# Shaping a helical minibinder against a DUF559 protein

The starting design was a helical minibinder of 88 residues that rested its first, second and fourth helices against a DUF559 domain-containing protein from the Microgenomates group.

Target sequence: MKFPYNSPLMVDRRRQLRAQSSKPEDILWNQIKNNKLGFKFRRQYSIQSYVLDFFCPEKRINIEIDGRQHAKSLEYDQYRDRYMNALDIIVLRFSAQRIFHDLDTVIKEIMSLS

Starting binder sequence: SDEEIEEEVEDRVKSLAYADRAEIVDILFEQGGLSDEEIKEIKRRFKKKVEKKLEKLKKKYGKYFNEEVKDEVLKELSKWIDKLFKKQ

Here is the predicted structure of the unmutated complex.
Amino acid sequence: MKFPYNSPLMVDRRRQLRAQSSKPEDILWNQIKNNKLGFKFRRQYSIQSYVLDFFCPEKRINIEIDGRQHAKSLEYDQYRDRYMNALDIIVLRFSAQRIFHDLDTVIKEIMSLS
Amino acid sequence: SDEEIEEEVEDRVKSLAYADRAEIVDILFEQGGLSDEEIKEIKRRFKKKVEKKLEKLKKKYGKYFNEEVKDEVLKELSKWIDKLFKKQ
Repeated sequence: MKFPYNSPLMVDRRRQLRAQSSKPEDILWNQIKNNKLGFKFRRQYSIQSYVLDFFCPEKRINIEIDGRQHAKSLEYDQYRDRYMNALDIIVLRFSAQRIFHDLDTVIKEIMSLS
Repeated sequence: SDEEIEEEVEDRVKSLAYADRAEIVDILFEQGGLSDEEIKEIKRRFKKKVEKKLEKLKKKYGKYFNEEVKDEVLKELSKWIDKLFKKQ
């Protein structure tokens, strides 16, 4: 018997690619990009030292996705939100869990501000 | 297409001056008590900067520049800065 042995070191690349492609930021972006909701969002938009995850300049909406564990304090978030509110920017925060499990309600909430 | 260019120009006009607005908010958040004269000068400088940026966009984009969108943006920015300093 001289058939080539299939190495057990070959990893199932389909499983790896599927696991790596499910970031909450990418899931939400696919729903709002290209004016899908009727207004244009920008990704990773900078205002001074702040980087906004998603921003609609026309409607003045900032969307932030909170990680499972964030290094920033509640006080930091409260100060940042006051800063954005002074710019007339509405801040919407969604957990990664809502993006994964309740995306339809997230989209409805974003659209309610139109 | 002309429609796509018009939409992009409108988006640039509507997105105008967020960095300049943030500079004003920085002053307000860092400084205690601004005089009426300081506020008046801040408003004057901001309006001048915005009008200059709008003129550059108008020159750059010509027929694709929408005067009605410009007027809306100027009105909104004027309301914003008045509201920002009305909290006394």

Helix 2 formed the middle of the interface. Its Val25 and Phe29 lay along the target helix bearing Tyr79, Arg82, Tyr83, Ala86 and Leu87, while its Asp26 hydrogen-bonded to target Gln48 and Tyr83. Binder Tyr18 reached target Phe55, Pro57 and Ile89. On one flank, helix 1 formed salt bridges with the target's Lys40, Arg42 and Glu58. On the other, helix 4 brought Trp80, Lys83 and Leu84 against the target stretch from Ala86 to Asp88.

Each step mutated the best design so far, called the parent. All structures and effects were computed, and none was confirmed by experiment.

## The near end of helix 2

In step 1, introducing R21F into the parent greatly weakened predicted binding. Binder Arg21 had only grazed target Leu87, and the mutant could not be placed reliably on the target. A rigid aromatic ring may have been hard to accommodate here, although so slight an original contact did not explain the loss. The parent was retained.

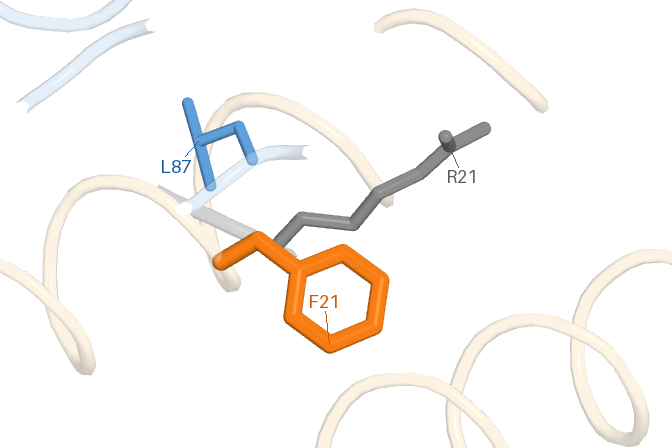
R21F beside target Leu87, with the old side chain in gray, the new one in orange and the target residue in blue. The close-ups each come from a single predicted structure, whose polar contacts are dashed; the text follows the consensus of the predictions, so the two can differ.

In step 2, the A22E variant was modelled as binding far less tightly than the parent and was discarded. Binder Ala22 had nestled against target Gln48, with a backbone hydrogen bond to target Tyr83. Glutamate spread across target Ile47, Gln48 and Leu87 but lacked that bond, and binder Asp11 lost its salt bridges to target Lys40 and Arg42. Forcing a longer, charged side chain into this close, partly hydrophobic space probably shifted the whole binder.

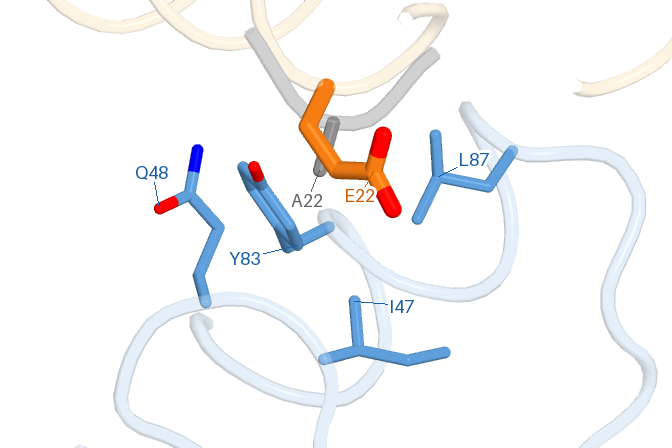
A22E among target Ile47, Gln48, Tyr83 and Leu87.

## Helix 1 and the far end of helix 2

Under K14Y and S15D together, in step 3, predicted affinity went up. Binder Lys14 had formed a salt bridge with target Glu58, whereas tyrosine lay against both Glu58 and the neighboring Pro57. Binder Ser15 had touched Pro57 and hydrogen-bonded to target Arg42. Aspartate made a salt bridge with that arginine instead, and also leaned on and hydrogen-bonded to target Tyr45. Nearby, binder Glu7 paired with target Lys40, while binder Asp11 traded its salt bridge to Arg42 for simple packing.

Aromatic rings generally sit well against proline, and a carboxylate complements arginine, so either mutation could have supplied the gain. The double mutant became the parent.

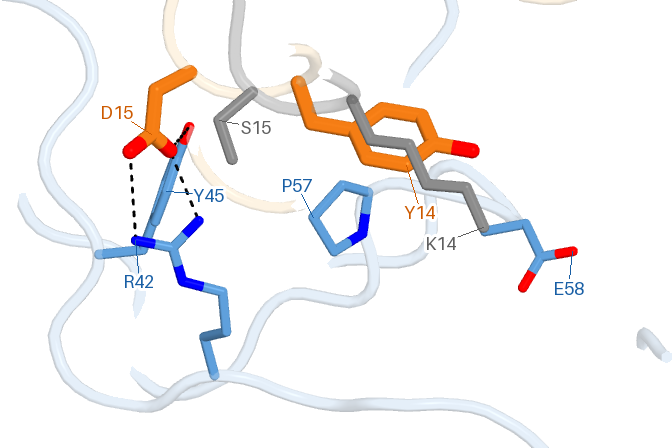
K14Y and S15D with target Arg42, Tyr45, Pro57 and Glu58, the old binder superimposed on the new pose.

In step 4, the mutant combining D11K and F29L looked, in prediction, like a large move backward. Binder Asp11 had paired with target Lys40 and touched Arg42, so lysine would have brought a positive charge to an already positive patch. Binder Phe29 had covered target Tyr79, Arg82, Tyr83 and Ala86, a surface that the smaller leucine might not span. No dependable arrangement of the complex emerged, and neither explanation could be singled out. Both mutations were dropped.

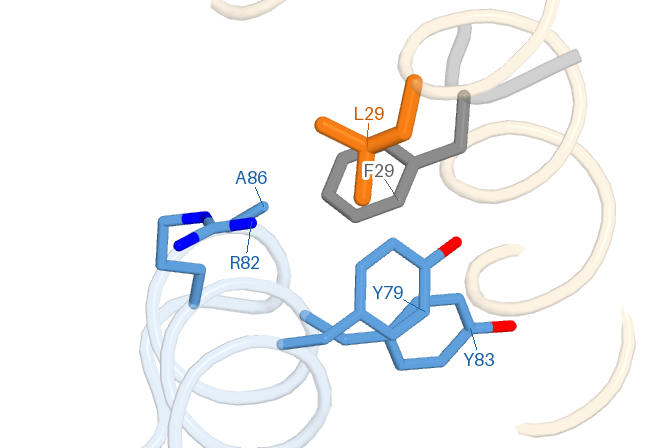
F29L facing target Tyr79, Arg82, Tyr83 and Ala86.

In the simulated complex of step 5, the variant carrying D26V and F29M bound far less favorably than the parent. Valine still touched target Gln48 and Tyr83 but could not reproduce the hydrogen bonds of binder Asp26. Methionine kept Phe29's contacts with target Tyr79, Arg82 and Tyr83 but missed Ala86. Binder Glu76 also came close to the like-charged target Asp88. Lost polar bonds and thinner packing were both plausible causes, and the pair was rejected.

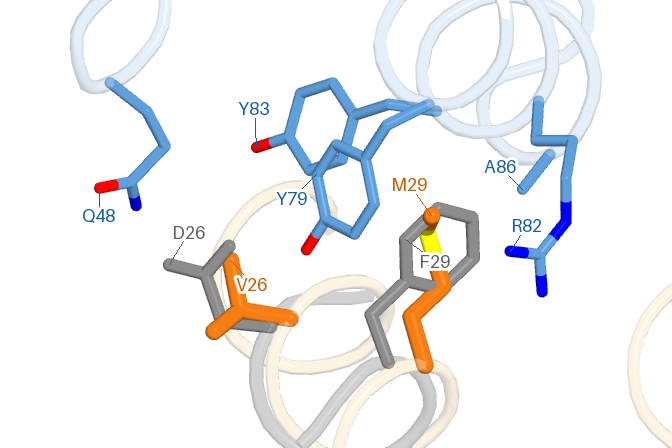
D26V and F29M with target Gln48, Tyr79, Arg82, Tyr83 and Ala86.

In step 6, Y14K with D26I was predicted to reduce affinity sharply relative to the parent. The first mutation removed the ring lying on target Pro57 and Glu58. The second replaced the hydrogen-bonding partner of target Gln48 and Tyr83 with a branched hydrocarbon. The mutant had no trustworthy docked position and was set aside. Since the starting design had docked with Lys14, suspicion fell more on isoleucine, though this step did not isolate it.

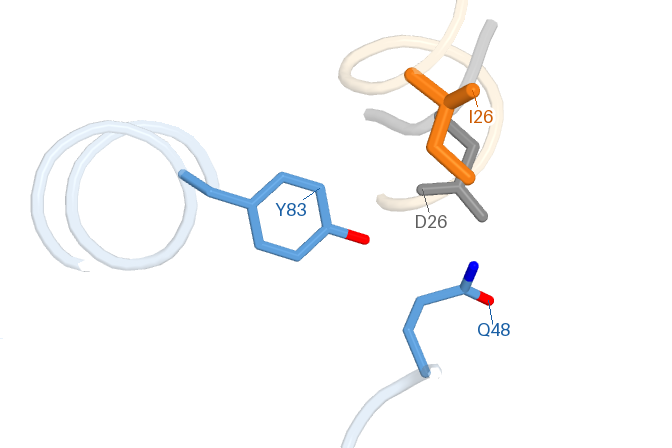
D26I next to target Gln48 and Tyr83.

When D11Y was introduced in step 7, predicted binding improved. Binder Asp11 had made a salt bridge with target Lys40 and touched Arg42, while tyrosine packed against both and extended to target Pro57. The surrounding charges changed partners: binder Glu8 took over from Glu7 in pairing with Lys40, and binder Asp15 lost its salt bridge to Arg42 but gained contact with Pro57.

Lysine and arginine offer long side chains as well as charges. The ring probably made use of that surface while a neighboring acid satisfied the charge. This variant became the parent, carrying D11Y, K14Y and S15D.

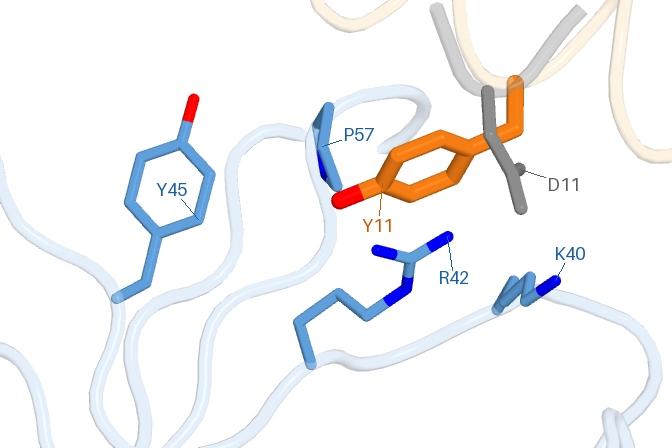
D11Y with target Lys40, Arg42, Tyr45 and Pro57, the old binder superimposed on the new pose.

## Helix 2 and the outlying surface

In step 8, the K47R variant was predicted to bind about as tightly as the parent. Binder position 47 lay on helix 3, where neither lysine nor arginine made lasting contact with the target. Exchanging one positive residue for another there presumably altered little that the target could sense, and the mutation was not kept.

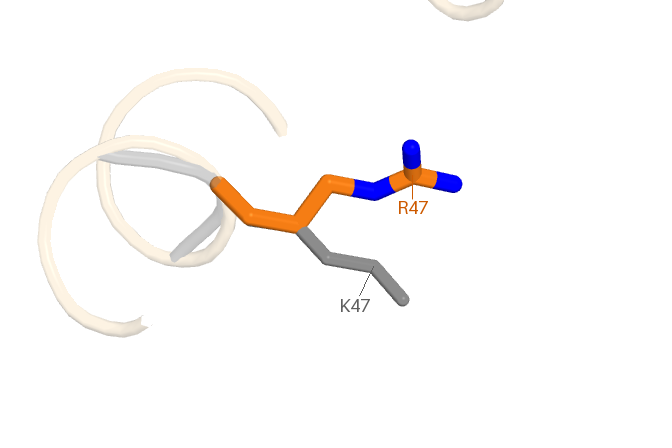
K47R, with no target residue near enough to draw.

Under A22G, in step 9, computed affinity fell steeply. Glycine preserved the backbone hydrogen bond to target Tyr83 but lost alanine's contact with Gln48. Binder Tyr18 also shifted, giving up its packing and hydrogen bond at target Pro57 for contacts with target Arg60 and Leu87. The alanine methyl group may have helped to seat helix 2, and glycine's flexibility may have loosened the helix. Taken with A22E, this suggested a site closely fitted to alanine, which stayed in the parent.

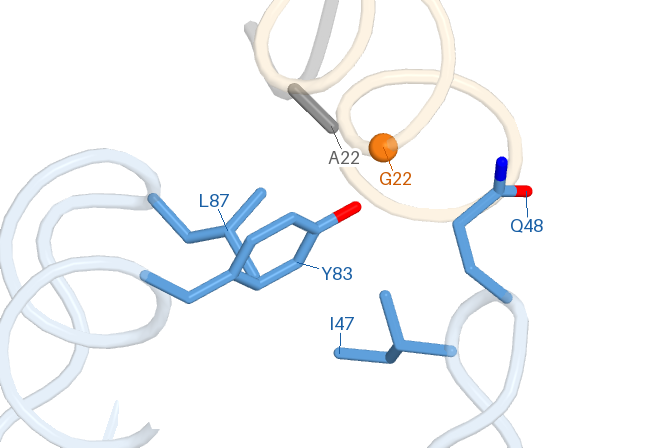
A22G among target Ile47, Gln48, Tyr83 and Leu87.

In step 10, the mutant with D26P and L57I looked like a major setback for predicted binding. Proline touched target Tyr83 but lacked aspartate's hydrogen bonds to that residue and to Gln48. Having no backbone amide hydrogen, it could also have distorted helix 2. Binder position 57, on helix 3, made no persistent target contact before or after, leaving proline the likelier cause. Neither mutation was carried forward.

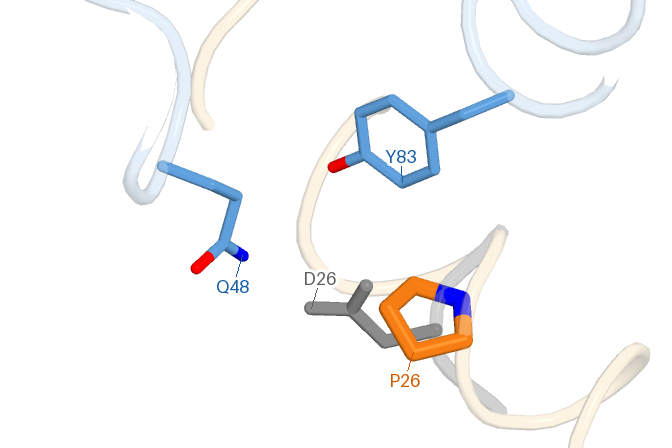
D26P next to target Gln48 and Tyr83.

In the simulations of step 11, the Y64N variant bound about as favorably as the parent. Binder Tyr64 sat in a loop, and neither it nor asparagine consistently engaged the target. That location probably explained why so large a change in size and polarity mattered so little. The parent remained unchanged.

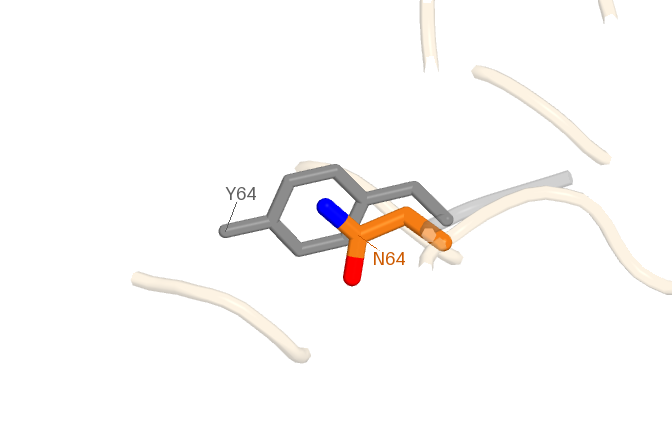
Y64N, with no target residue close enough to show.

In step 12, D20S was predicted to preserve roughly the parent's affinity. Although binder position 20 belonged to helix 2, neither aspartate nor serine held a contact with the target. Elsewhere, binder Tyr18 gained packing against target Ile47 and Arg60, while binder Glu8 and Tyr11 lost touch with target Lys40. These shifts may have offset each other or merely reflected variation between similar poses. The mutation was not adopted.

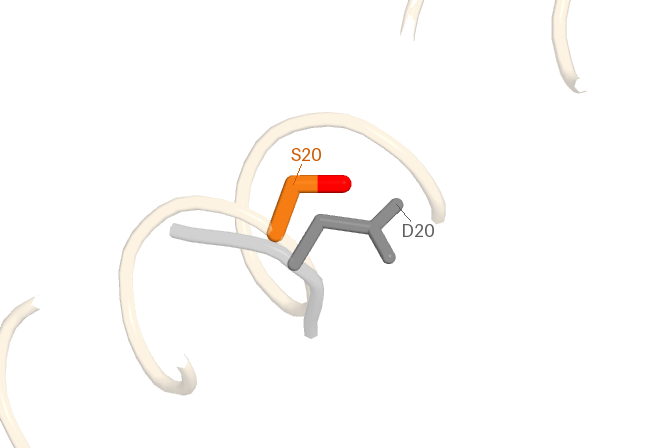
D20S, with no target residue within drawing range.

When R21M was introduced in step 13, predicted binding was essentially unchanged. Methionine settled against target Leu87, which binder Arg21 had only brushed. Binder Asp15 regained its salt bridge to target Arg42, and binder Glu10 replaced Glu8 as the partner of target Lys40. Set beside R21F, the result suggested that this position accepted a flexible chain, charged or not, more readily than a rigid ring. The added contact brought no clear benefit, so the parent kept arginine.

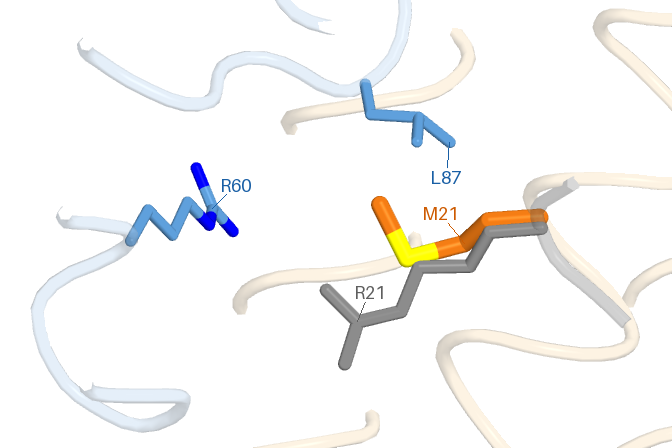
R21M with target Arg60 and Leu87.

In step 14, the variant with D26P alone was modelled as binding much less tightly than the parent and was rejected. Proline again touched target Tyr83 without the hydrogen bonds to Tyr83 and Gln48, showing that the loss in step 10 did not require L57I. Helix distortion may have contributed. However, valine, isoleucine and proline all lacked aspartate's polar group, and all appeared in much poorer designs, which pointed to those bonds as a common factor.

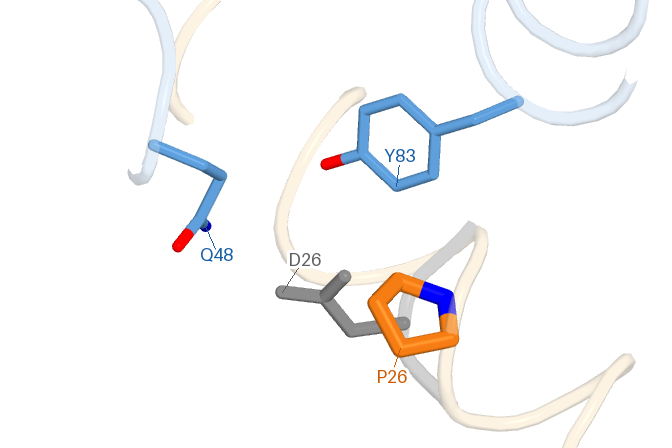
D26P facing target Gln48 and Tyr83.

## Helices 1 and 3

Under Y14T, in step 15, predicted affinity dropped a long way. Binder Tyr14 had covered target Pro57 and Glu58. Threonine kept contact with Pro57 and gained packing and a backbone hydrogen bond with target Tyr45, but no longer reached Glu58. Binder Tyr11 lost contact with target Lys40 and Pro57, and binder Glu8 lost its salt bridge to Lys40. The short, branched residue apparently let helix 1 settle in a poorer position. Tyr14 was retained.

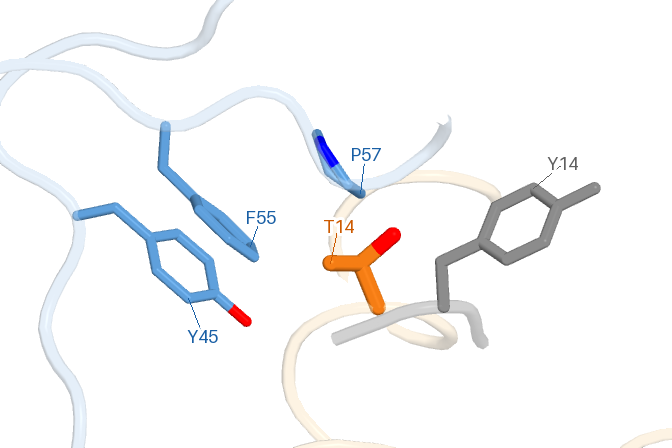
Y14T with target Tyr45, Phe55 and Pro57, the old binder superimposed on the new pose.

In step 16, the mutant combining I39V and K47R looked neither better nor worse in predicted binding. Both were conservative changes in helix 3, and neither position made sustained target contact in either form. As in step 8, the interface seemed indifferent to such changes, and the parent stood.

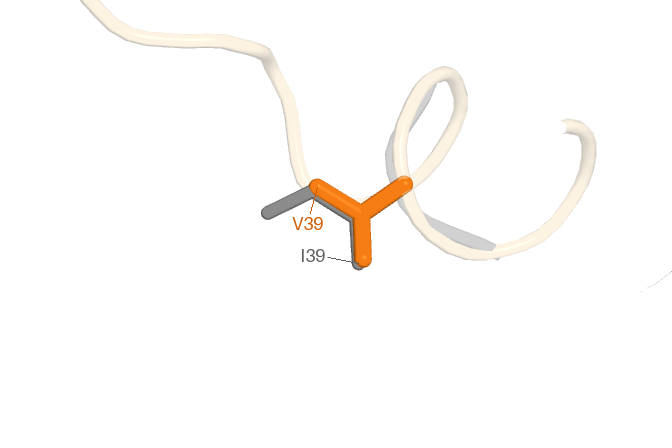
I39V, with no target residue near enough to appear.

## The interface as a whole

The best design was the one reached in step 7, carrying D11Y, K14Y and S15D. It was predicted to bind far better than the starting design, and its interface was modelled with confidence.

Final binder sequence: SDEEIEEEVEYRVYDLAYADRAEIVDILFEQGGLSDEEIKEIKRRFKKKVEKKLEKLKKKYGKYFNEEVKDEVLKELSKWIDKLFKKQ

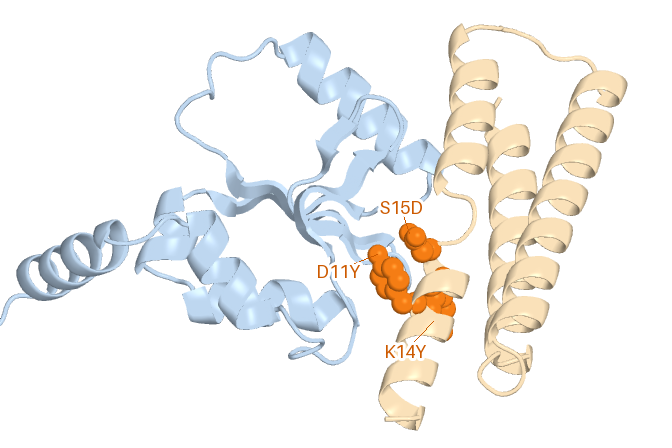
The final complex, with the target in pale blue, the binder in pale orange and the side chains changed from the start as orange spheres.

The gains all came from helix 1. There the predictions favored tyrosines at binder positions 11 and 14, spread over target Lys40, Arg42, Pro57 and Glu58. They were accompanied by binder Asp15, hydrogen-bonded to target Tyr45, and binder Glu8, paired with the target's positive patch.

On helix 2, the predictions favored keeping a small alanine at position 22 and a hydrogen-bonding aspartate at 26, both facing target Gln48 and Tyr83, with a flexible side chain at 21. Binder Phe29 supplied broad aromatic packing, although it was never mutated alone. Binder Tyr18, Val25, Trp80 and Leu84 completed the packing surface, and binder Lys83 paired with target Asp88, but these roles rested on modelled contacts only.

The predictions argued against phenylalanine at binder position 21, glutamate or glycine at 22, proline and probably other nonpolar residues at 26, and threonine at 14. Lysine at 11 and nonaromatic residues at 29 were also suspect, on the weaker evidence of double mutants. Mutations away from the contact surface offered no predicted advantage.